# Side-chain replacements in a minibinder against a DUF3304 protein

The target was a DUF3304 domain-containing protein from *Duganella*.

Target sequence: MKPNFHLFFTIFLSLMVGCQSPNIQAQADDQAMARIGILNHTGNYIYSASIDGAGGAGMARWGASGPDVCCAYIPRAWHPGIKVLVRWDMPVEIEHIVKEKVVEIEEYDRPGDVYLNFFPNDEVRVVVSVNGPRNPDFPIRHAGKPKDSISSK

Starting binder sequence: DDDVESYDEEDYSPEAKKVFNIVKRQLKSILKKEGKKLIALDLLILASSDDGLSIYHVFAFYESGDDEKNFTFDVRYRDN

Folding the sequences together gives this model.
């Protein structure tokens, strides 16, 4: 009697099934890739800033721009208690002063880009938006320098 | 031709003002050739030595179509 082909085939199938896990695939679908933007609501330079180690771009005093640096990863669905580590370098003259803070991501309806907002007294807010800082629907108003002196001719 | 903003120009040293104007002129020319408009410029001093060498970190903002973009670079300046 030849070796049982059915038994050999069953062993092979069992090994293949044992190597697959639905949890791994589900975890990959729970995150969205986001670019990183910076809004500086202070009169201090930001030489570099990061969120969970991603980023490294800086921002001029009172500056803001659309996101230029990739990539942060955020949950596709917001939930309370999403915490990130924000680290930034805020020099005084030539002395670099590195700061860090654990910040909760503010509620968002859908994935978008991540914006790091720096305020006086080391206040940091992290928001997610599909719109850039100049859009009126952006979550945080950026007023610019207190004495806005935009010269146009 | 001074439609380029600077943040807190009153805080610039005399040297920083010279560097600002040099960088502004050169960047306006370079960006214009690419169809881009320089809109703001700011300087951060990184180093200054007794032999007259200074290093500035430059923050530059420009328009490209409907977008505002920024980039940074360093400038070495020696007063000769």
């Amino acid at each position: 009697m030849k070796p049982n082909f059915h038994l050999f085939f069953t062993i092979f199938l069992s090994l293949m099934v044992g190597c697959q896990s639905p949890n791994i695939q589900a975890q990959a679908d729970d995150q969205a890739m986001a670019r990183i933007g910076i809004l500086n609501h202070t009169g201090n330079y930001i030489y570099s800033a990061s969120i969970d180690g991603a980023g490294g771009a800086g921002m001029a005093r009172w500056g803001a721009s659309g996101p230029d640096v990739c990539c942060a990863y955020i949950p596709r669905a917001w939930h309370p208690g999403i915490k990130v580590l924000v680290r930034w370098d805020m020099p005084v003259e030539i002395e670099h002063i590195v700061k860090e803070k654990v910040v909760e991501i503010e509620e968002y309806d859908r994935p978008g880009d991540v914006y790091l907002n720096f305020f006086p007294n080391d206040e940091v807010r992290v928001v997610v938006s599909v719109n850039g800082p100049r859009n009126p629907d952006f979550p945080i108003r950026h007023a610019g320098k207190p004495k806005d002196s935009i010269s146009s001719k | 031709d001074d439609d380029v903003e600077s943040y807190d120009e009153e805080d610039y040293s005399p040297e920083a003002k010279k560097v600002f104007n040099i960088v502004k002129r050169q960047l306006k020319s370079i960006l214009k050739k690419e169809g881009k408009k320089l809109i703001a410029l700011d300087l951060l001093i990184l180093a200054s030595s007794d032999d007259g060498l200074s290093i500035y970190h430059v923050f530059a903002f420009y328009e490209s179509g409907d977008d505002e973009k920024n980039f940074t670079f360093d400038v070495r300046y020696r007063d000769n």

All structures and binding changes described here were predicted by computation, and none was measured.

## 1. Positions 7, 22 and 26

The first variant gave the binder aspartate in place of Tyr7, leucine in place of Ile22 and glutamate in place of Gln26. Computed binding went down. Position 7 lay in a loop and the other two in the first helix. Neither design could be placed reliably on the target, so contacts could not explain the decline. The starting sequence remained the best design so far.

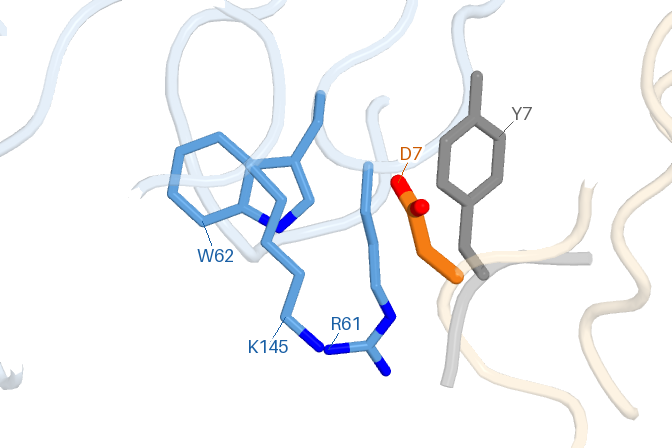
Aspartate (orange) in place of Tyr7 (gray), with target Arg61, Trp62 and Lys145 (blue) and the old binder overlaid on the new pose. Only one of the repeated predictions is pictured each time, with dashes for its possible hydrogen bonds; the description keeps to bonds found in a majority of the models.

## 2. Positions 40 and 76

With arginine in place of Ala40 and glutamate in place of Arg76, predicted affinity rose, and both replacements were kept. The binder now had a defined placement, in which Arg40, on its first strand, hydrogen-bonded to the backbone of target Arg61. Glu76, on the third strand, made no lasting contact. Arginine offers reach and hydrogen-bond donors that an alanine side chain lacks, a plausible source of the gain, although neither replacement was tested alone.

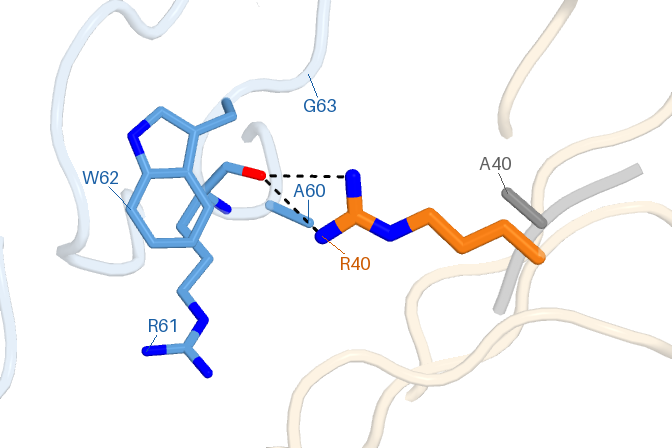
Arginine in place of Ala40, with target Ala60, Arg61, Trp62 and Gly63.

## 3. Position 8

Glutamine in place of Asp8, in a binder loop, was predicted to be damaging and was dropped. Aspartate had formed a hydrogen bond with target Tyr45 and a salt bridge with target Arg61. Glutamine kept the hydrogen bond and rested against Tyr45, but its neutral amide could not form the salt bridge. The negative charge was probably worth more than the added packing.

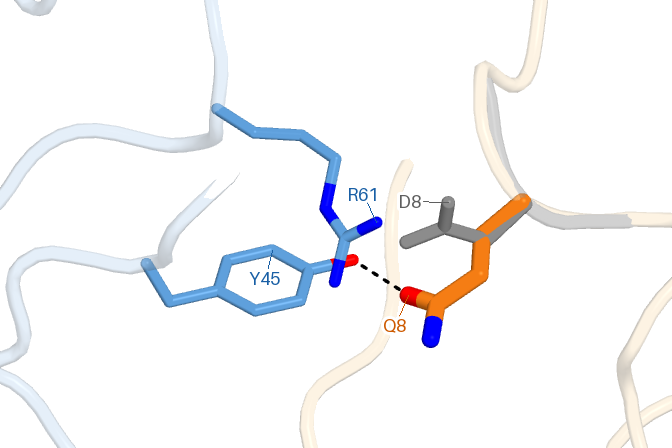
Glutamine in place of Asp8, with target Tyr45 and Arg61 and the old binder overlaid on the new pose.

## 4. Positions 46, 48 and 61

This variant combined tyrosine in place of Leu46, tryptophan in place of Ser48 and aspartate in place of Phe61. Predicted affinity fell sharply, and all three were discarded.

On the binder's first strand, Leu46 had lain against target Tyr47, while Ser48 had no regular partner. On the second, Phe61 had covered target Met59, Ala60 and Gly63. The variant had no reliable placement. Crowding by larger rings or a charge on a largely nonpolar patch could have been responsible, but these effects could not be separated.

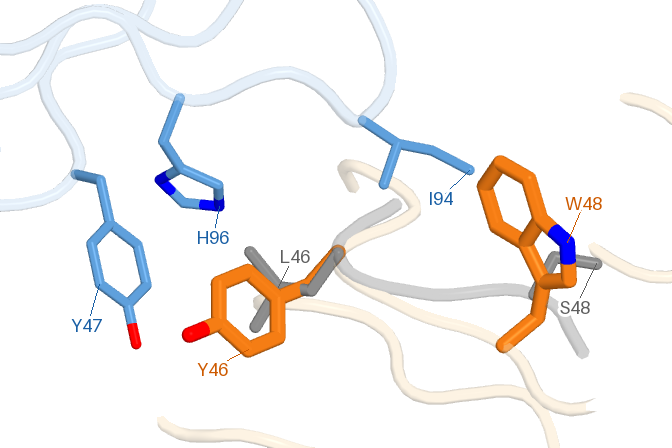
Tyrosine in place of Leu46 and tryptophan in place of Ser48, overlaid on the earlier pose, with target Tyr47, Ile94 and His96.

## 5. Position 22

Leucine in place of Ile22 left computed binding about the same. Neither side chain made steady contact with the target from this helix position, and the two are alike in size and hydrophobicity. The replacement was not adopted here.

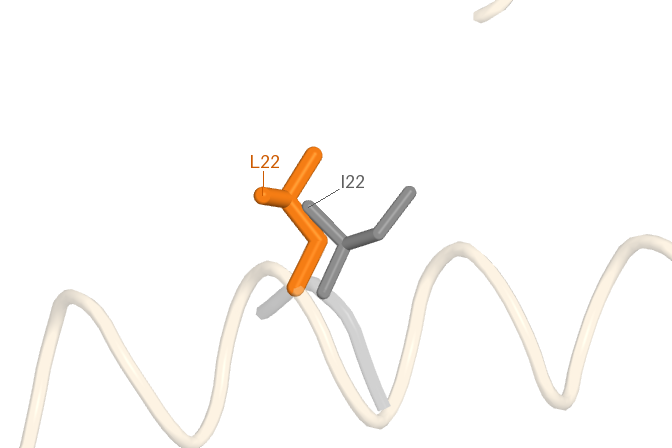
Leucine in place of Ile22, with no target residue near enough to be drawn.

## 6. Positions 8, 59 and 61

Glutamate in place of Asp8 was combined with leucine in place of Phe59 and tyrosine in place of Phe61. Computed binding went down steeply, leaving the best design so far unchanged.

Binder Phe59, on the second strand, had packed against target Tyr45, Gly58, Met59 and Ala60, sharing the last two with Phe61, while Asp8 had paired with target Arg61. The variant could no longer be positioned with confidence. Each replacement looked conservative, yet a longer acid, a lost ring and an added hydroxyl may together have spoiled the fit.

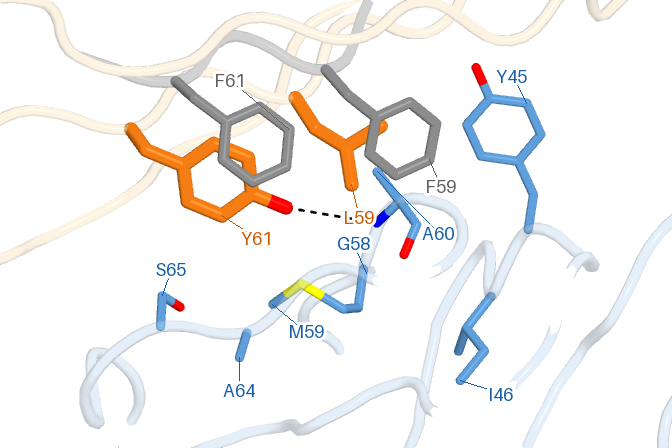
Leucine in place of Phe59 and tyrosine in place of Phe61, with target residues including Tyr45, Gly58, Met59 and Ala60.

## 7. Position 68

Aspartate in place of Glu68, on the binder's third strand, was predicted to be advantageous and was carried forward. Glutamate had lain against target Arg134 and formed a salt bridge with it. Aspartate preserved the bridge as the binder shifted, and its backbone hydrogen-bonded to the backbone of target Gly66. Binder Asp67 also came to rest on Gly66. The shorter acid may have drawn the two main chains together while keeping the charge pair.

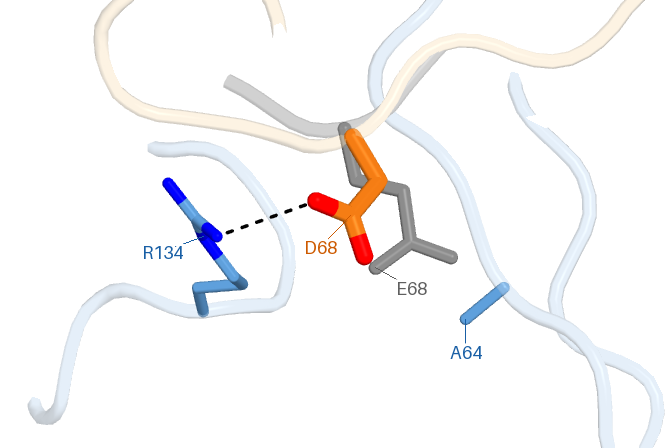
Aspartate in place of Glu68, with target Ala64 and Arg134 and the old binder overlaid on the new pose.

## 8. Positions 22 and 72

With leucine in place of Ile22 and asparagine in place of Thr72, computed binding went up, and both entered the best design so far. The binder shifted again. On its third strand, Thr72 had only grazed target Phe12, whereas Asn72 settled against target Gly58 and hydrogen-bonded to its backbone. Glycine leaves its backbone accessible, which suits an amide partner. Leu22 still lacked a steady contact and had been neutral alone in an earlier background, so Asn72 was the likelier contributor.

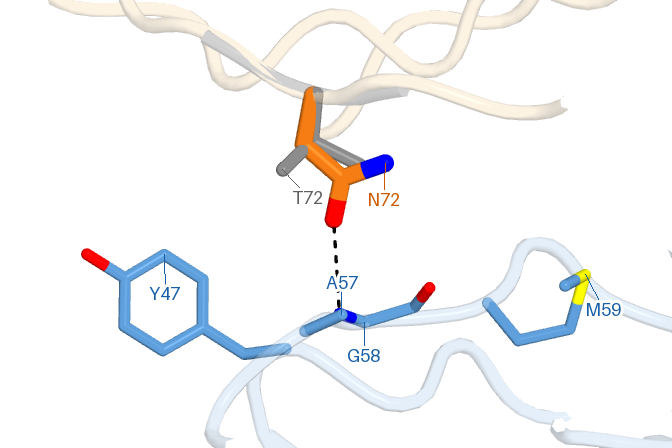
Asparagine in place of Thr72, with target Tyr47, Ala57, Gly58 and Met59.

## 9. Positions 40 and 46

The first strand received lysine in place of Arg40 and valine in place of Leu46. Predicted affinity fell, and neither was retained.

Lys40 only brushed target Arg61, losing arginine's hydrogen bond to its backbone, and binder Phe61 lost contact with target Gly63. Val46 stayed on target Tyr47 and added packing and a backbone hydrogen bond with target His96. Binder Asp67 and Asp74 also gained hydrogen bonds, to the target's Arg134 backbone and Tyr47 respectively. The losses apparently outweighed these gains, a reminder that new contacts need not mean a better design.

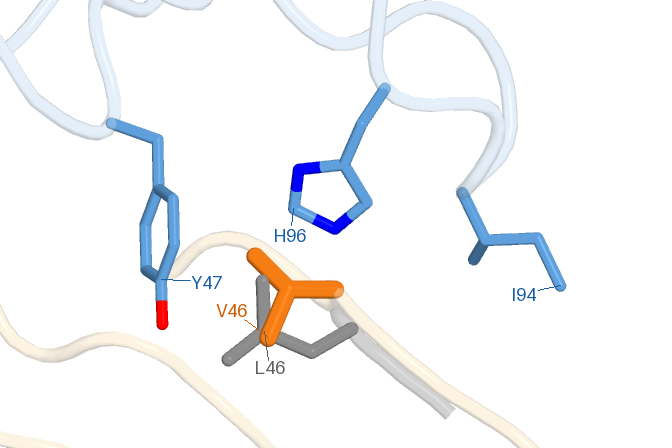
Valine in place of Leu46, with target Tyr47, Ile94 and His96.

## 10. Positions 42, 57 and 74

Three strands changed at once, with glutamate in place of Asp42, lysine in place of His57 and glutamate in place of Asp74. Predicted affinity rose, and all three were kept.

Glu42 maintained the packing on target Tyr45 and also reached target Ala60. Lys57 lay against target Tyr47, as histidine had, and added a hydrogen bond to its backbone. Glu74 hydrogen-bonded to the same tyrosine, which aspartate had scarcely reached. Meanwhile, binder Tyr7 lost its packing on target Arg61, and binder Phe59 on target Ile46. Longer, flexible side chains seemed to span these gaps better, though the credit belonged to the set.

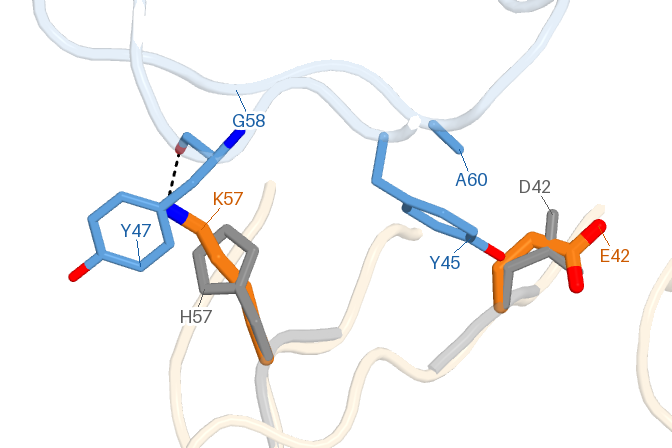
Glutamate in place of Asp42 and lysine in place of His57, with target Tyr45, Tyr47, Gly58 and Ala60 and the old binder overlaid on the new pose.

## 11. Positions 26 and 61

Asparagine in place of Gln26 and isoleucine in place of Phe61 were predicted to be tolerated, but brought no gain and were set aside. In the helix, Asn26 gave up a marginal contact with target Phe9. Ile61 only skimmed target Met59, Gly63 and Ala64, and binder Asp67 lost its packing on target Gly132. Close packing by a ring at position 61 thus appeared dispensable, at least with a nonpolar substitute.

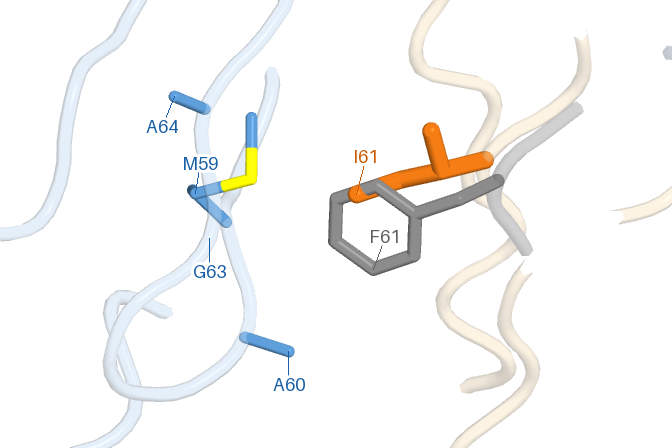
Isoleucine in place of Phe61, with target Met59, Ala60, Gly63 and Ala64.

## 12. Positions 7 and 67

With leucine in place of Tyr7 and glutamate in place of Asp67, computed binding held roughly level, and the best design so far stood. Leu7 kept tyrosine's contact with target Trp62 and traded target Lys145 for Arg61. On the third strand, Glu67 still rested on target Gly132 and added a hydrogen bond to its backbone. Either both replacements mattered little or their effects cancelled.

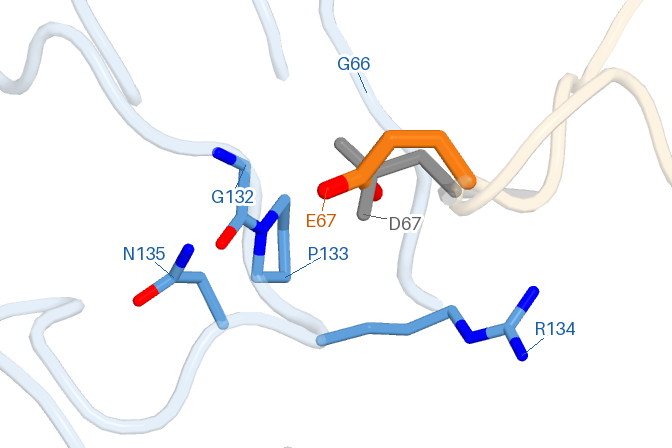
Glutamate in place of Asp67, with target residues including Gly66, Gly132, Pro133 and Arg134.

## 13. Positions 23 and 61

Threonine in place of Val23 and leucine in place of Phe61 left predicted affinity essentially unchanged, and neither was kept. Thr23 lost valine's contact from the helix to target Phe5. Leu61 retained only target Met59 among the ring's partners, while binder Asp67 gained packing on target Gly66. Again, a smaller nonpolar side chain seemed sufficient at position 61.

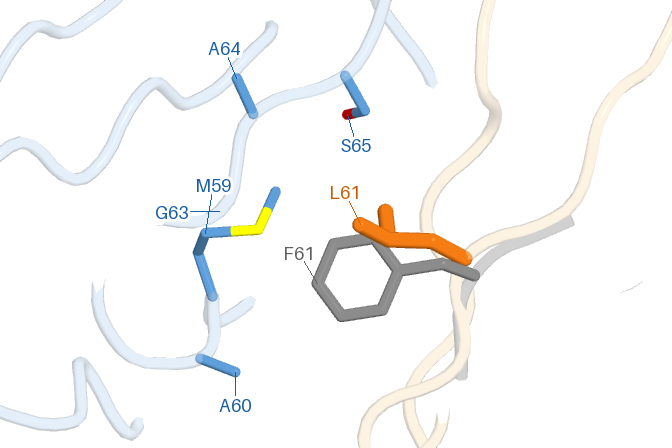
Leucine in place of Phe61, with target Met59, Ala60, Gly63, Ala64 and Ser65.

## 14. Position 47

Proline in place of Ala47 was predicted to be tolerated, with no gain to carry forward. Alanine had hardly reached target Ile94, whereas proline packed against both Ile94 and His96. Proline lacks a backbone amide hydrogen and often fits strands poorly, so a cost to the binder's first strand may have offset the extra contact.

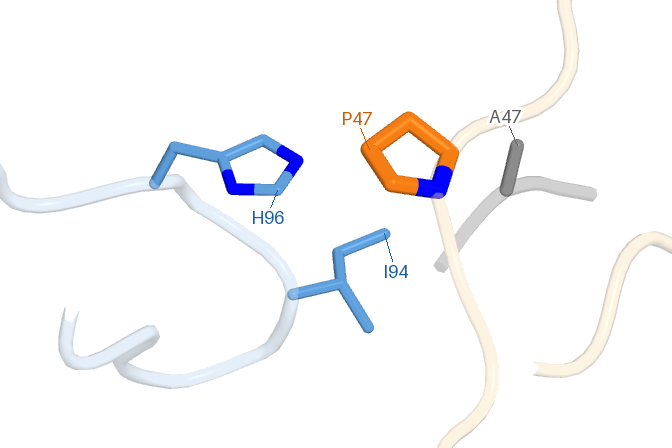
Proline in place of Ala47, with target Ile94 and His96.

## 15. Positions 7, 22 and 74

This variant carried tryptophan in place of Tyr7, phenylalanine in place of Leu22 and arginine in place of Glu74. Computed binding went down, and the set was rejected.

Trp7 met the same target residues as tyrosine, Trp62 and Lys145. Leu22 had by now come to lie against target Phe5, a contact that Phe22 did not hold. Arg74 lost the hydrogen bond to target Tyr47, and binder Asp8 no longer packed against target Arg61. The larger side chains found no new partners, and any of these losses could have contributed.

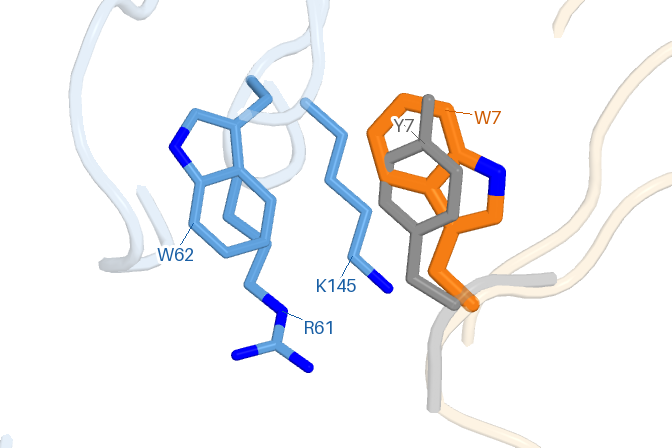
Tryptophan in place of Tyr7, with target Arg61, Trp62 and Lys145.

## 16. Position 70

With glutamine in place of Asn70, on the third strand, predicted affinity hardly moved, so asparagine stayed. Both amides hydrogen-bonded to the backbone of target Gly58 and lay against target Met59. Glutamine also bonded to the backbone of target Ala60, but the cost of ordering a longer side chain may have absorbed that benefit.

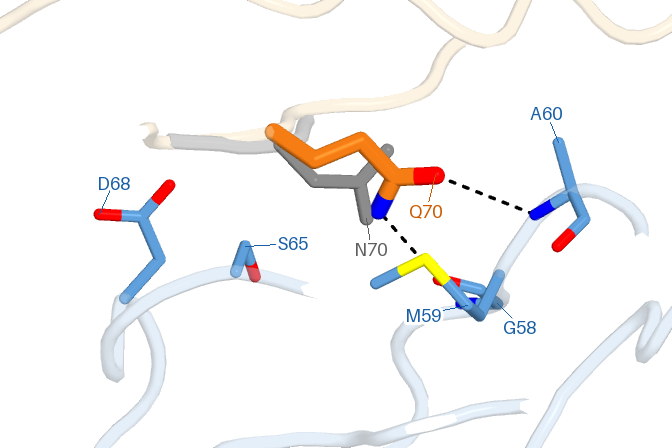
Glutamine in place of Asn70, with target residues including Gly58, Met59 and Ala60.

## 17. Position 43

Glycine in place of Leu43 was predicted to be damaging and was not kept. Both residues made only glancing contact with target Tyr45, so the interface did not explain the result. Glycine removes hydrophobic bulk and loosens the backbone, which may have destabilized the first strand.

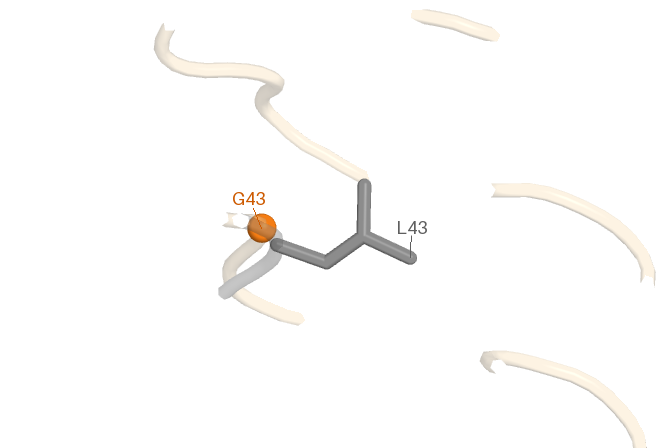
Glycine in place of Leu43, with no target residue near enough to be drawn.

## What the predictions favored

The best design overall was variant 10, whose predicted binding was far better than that of the start and whose interface was modelled with confidence. It had acquired Leu22, Arg40, Glu42, Lys57, Asp68, Asn72, Glu74 and Glu76.

Final binder sequence: DDDVESYDEEDYSPEAKKVFNLVKRQLKSILKKEGKKLIRLELLILASSDDGLSIYKVFAFYESGDDDKNFNFEVEYRDN

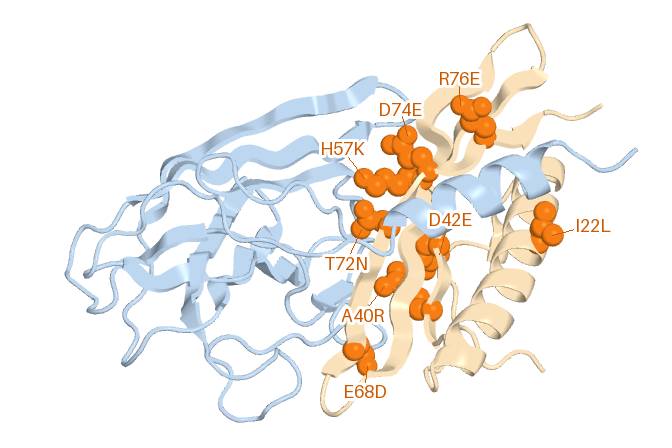
The final complex, with the target pale blue, the binder pale orange and side chains that differ from the start as orange spheres.

The predictions favored acids facing the target's arginines, with binder Asp8 at Arg61 and the short Asp68 at Arg134. They also favored polar side chains able to reach the target's backbone: binder Arg40 to Arg61, Lys57 to Tyr47, and Asn70 and Asn72 to Gly58. Glutamates at binder positions 42 and 74 met target Tyr45 and Tyr47, although their support came from combined replacements.

Nonpolar packing completed the interface. Binder Leu44 and Leu46 lay on those same tyrosines, and Phe59 and Phe61 covered the patch around target Met59 and Ala60. Binder Tyr7 met target Trp62, while binder Leu22, Val23, Val75 and Phe73 engaged the helical stretch bearing target Phe5 and Phe9. Position 61 also accepted leucine or isoleucine.

The clearest things to avoid were a neutral amide at binder position 8 and glycine at 43. Combined replacements also cautioned against lysine at 40, arginine at 74, bulky rings at 46 and 48, losing the ring at 59, and adding a charge or hydroxyl at 61. Overall, the predictions favored keeping the salt bridges and nonpolar packing intact while matching the length of each polar side chain to its partner.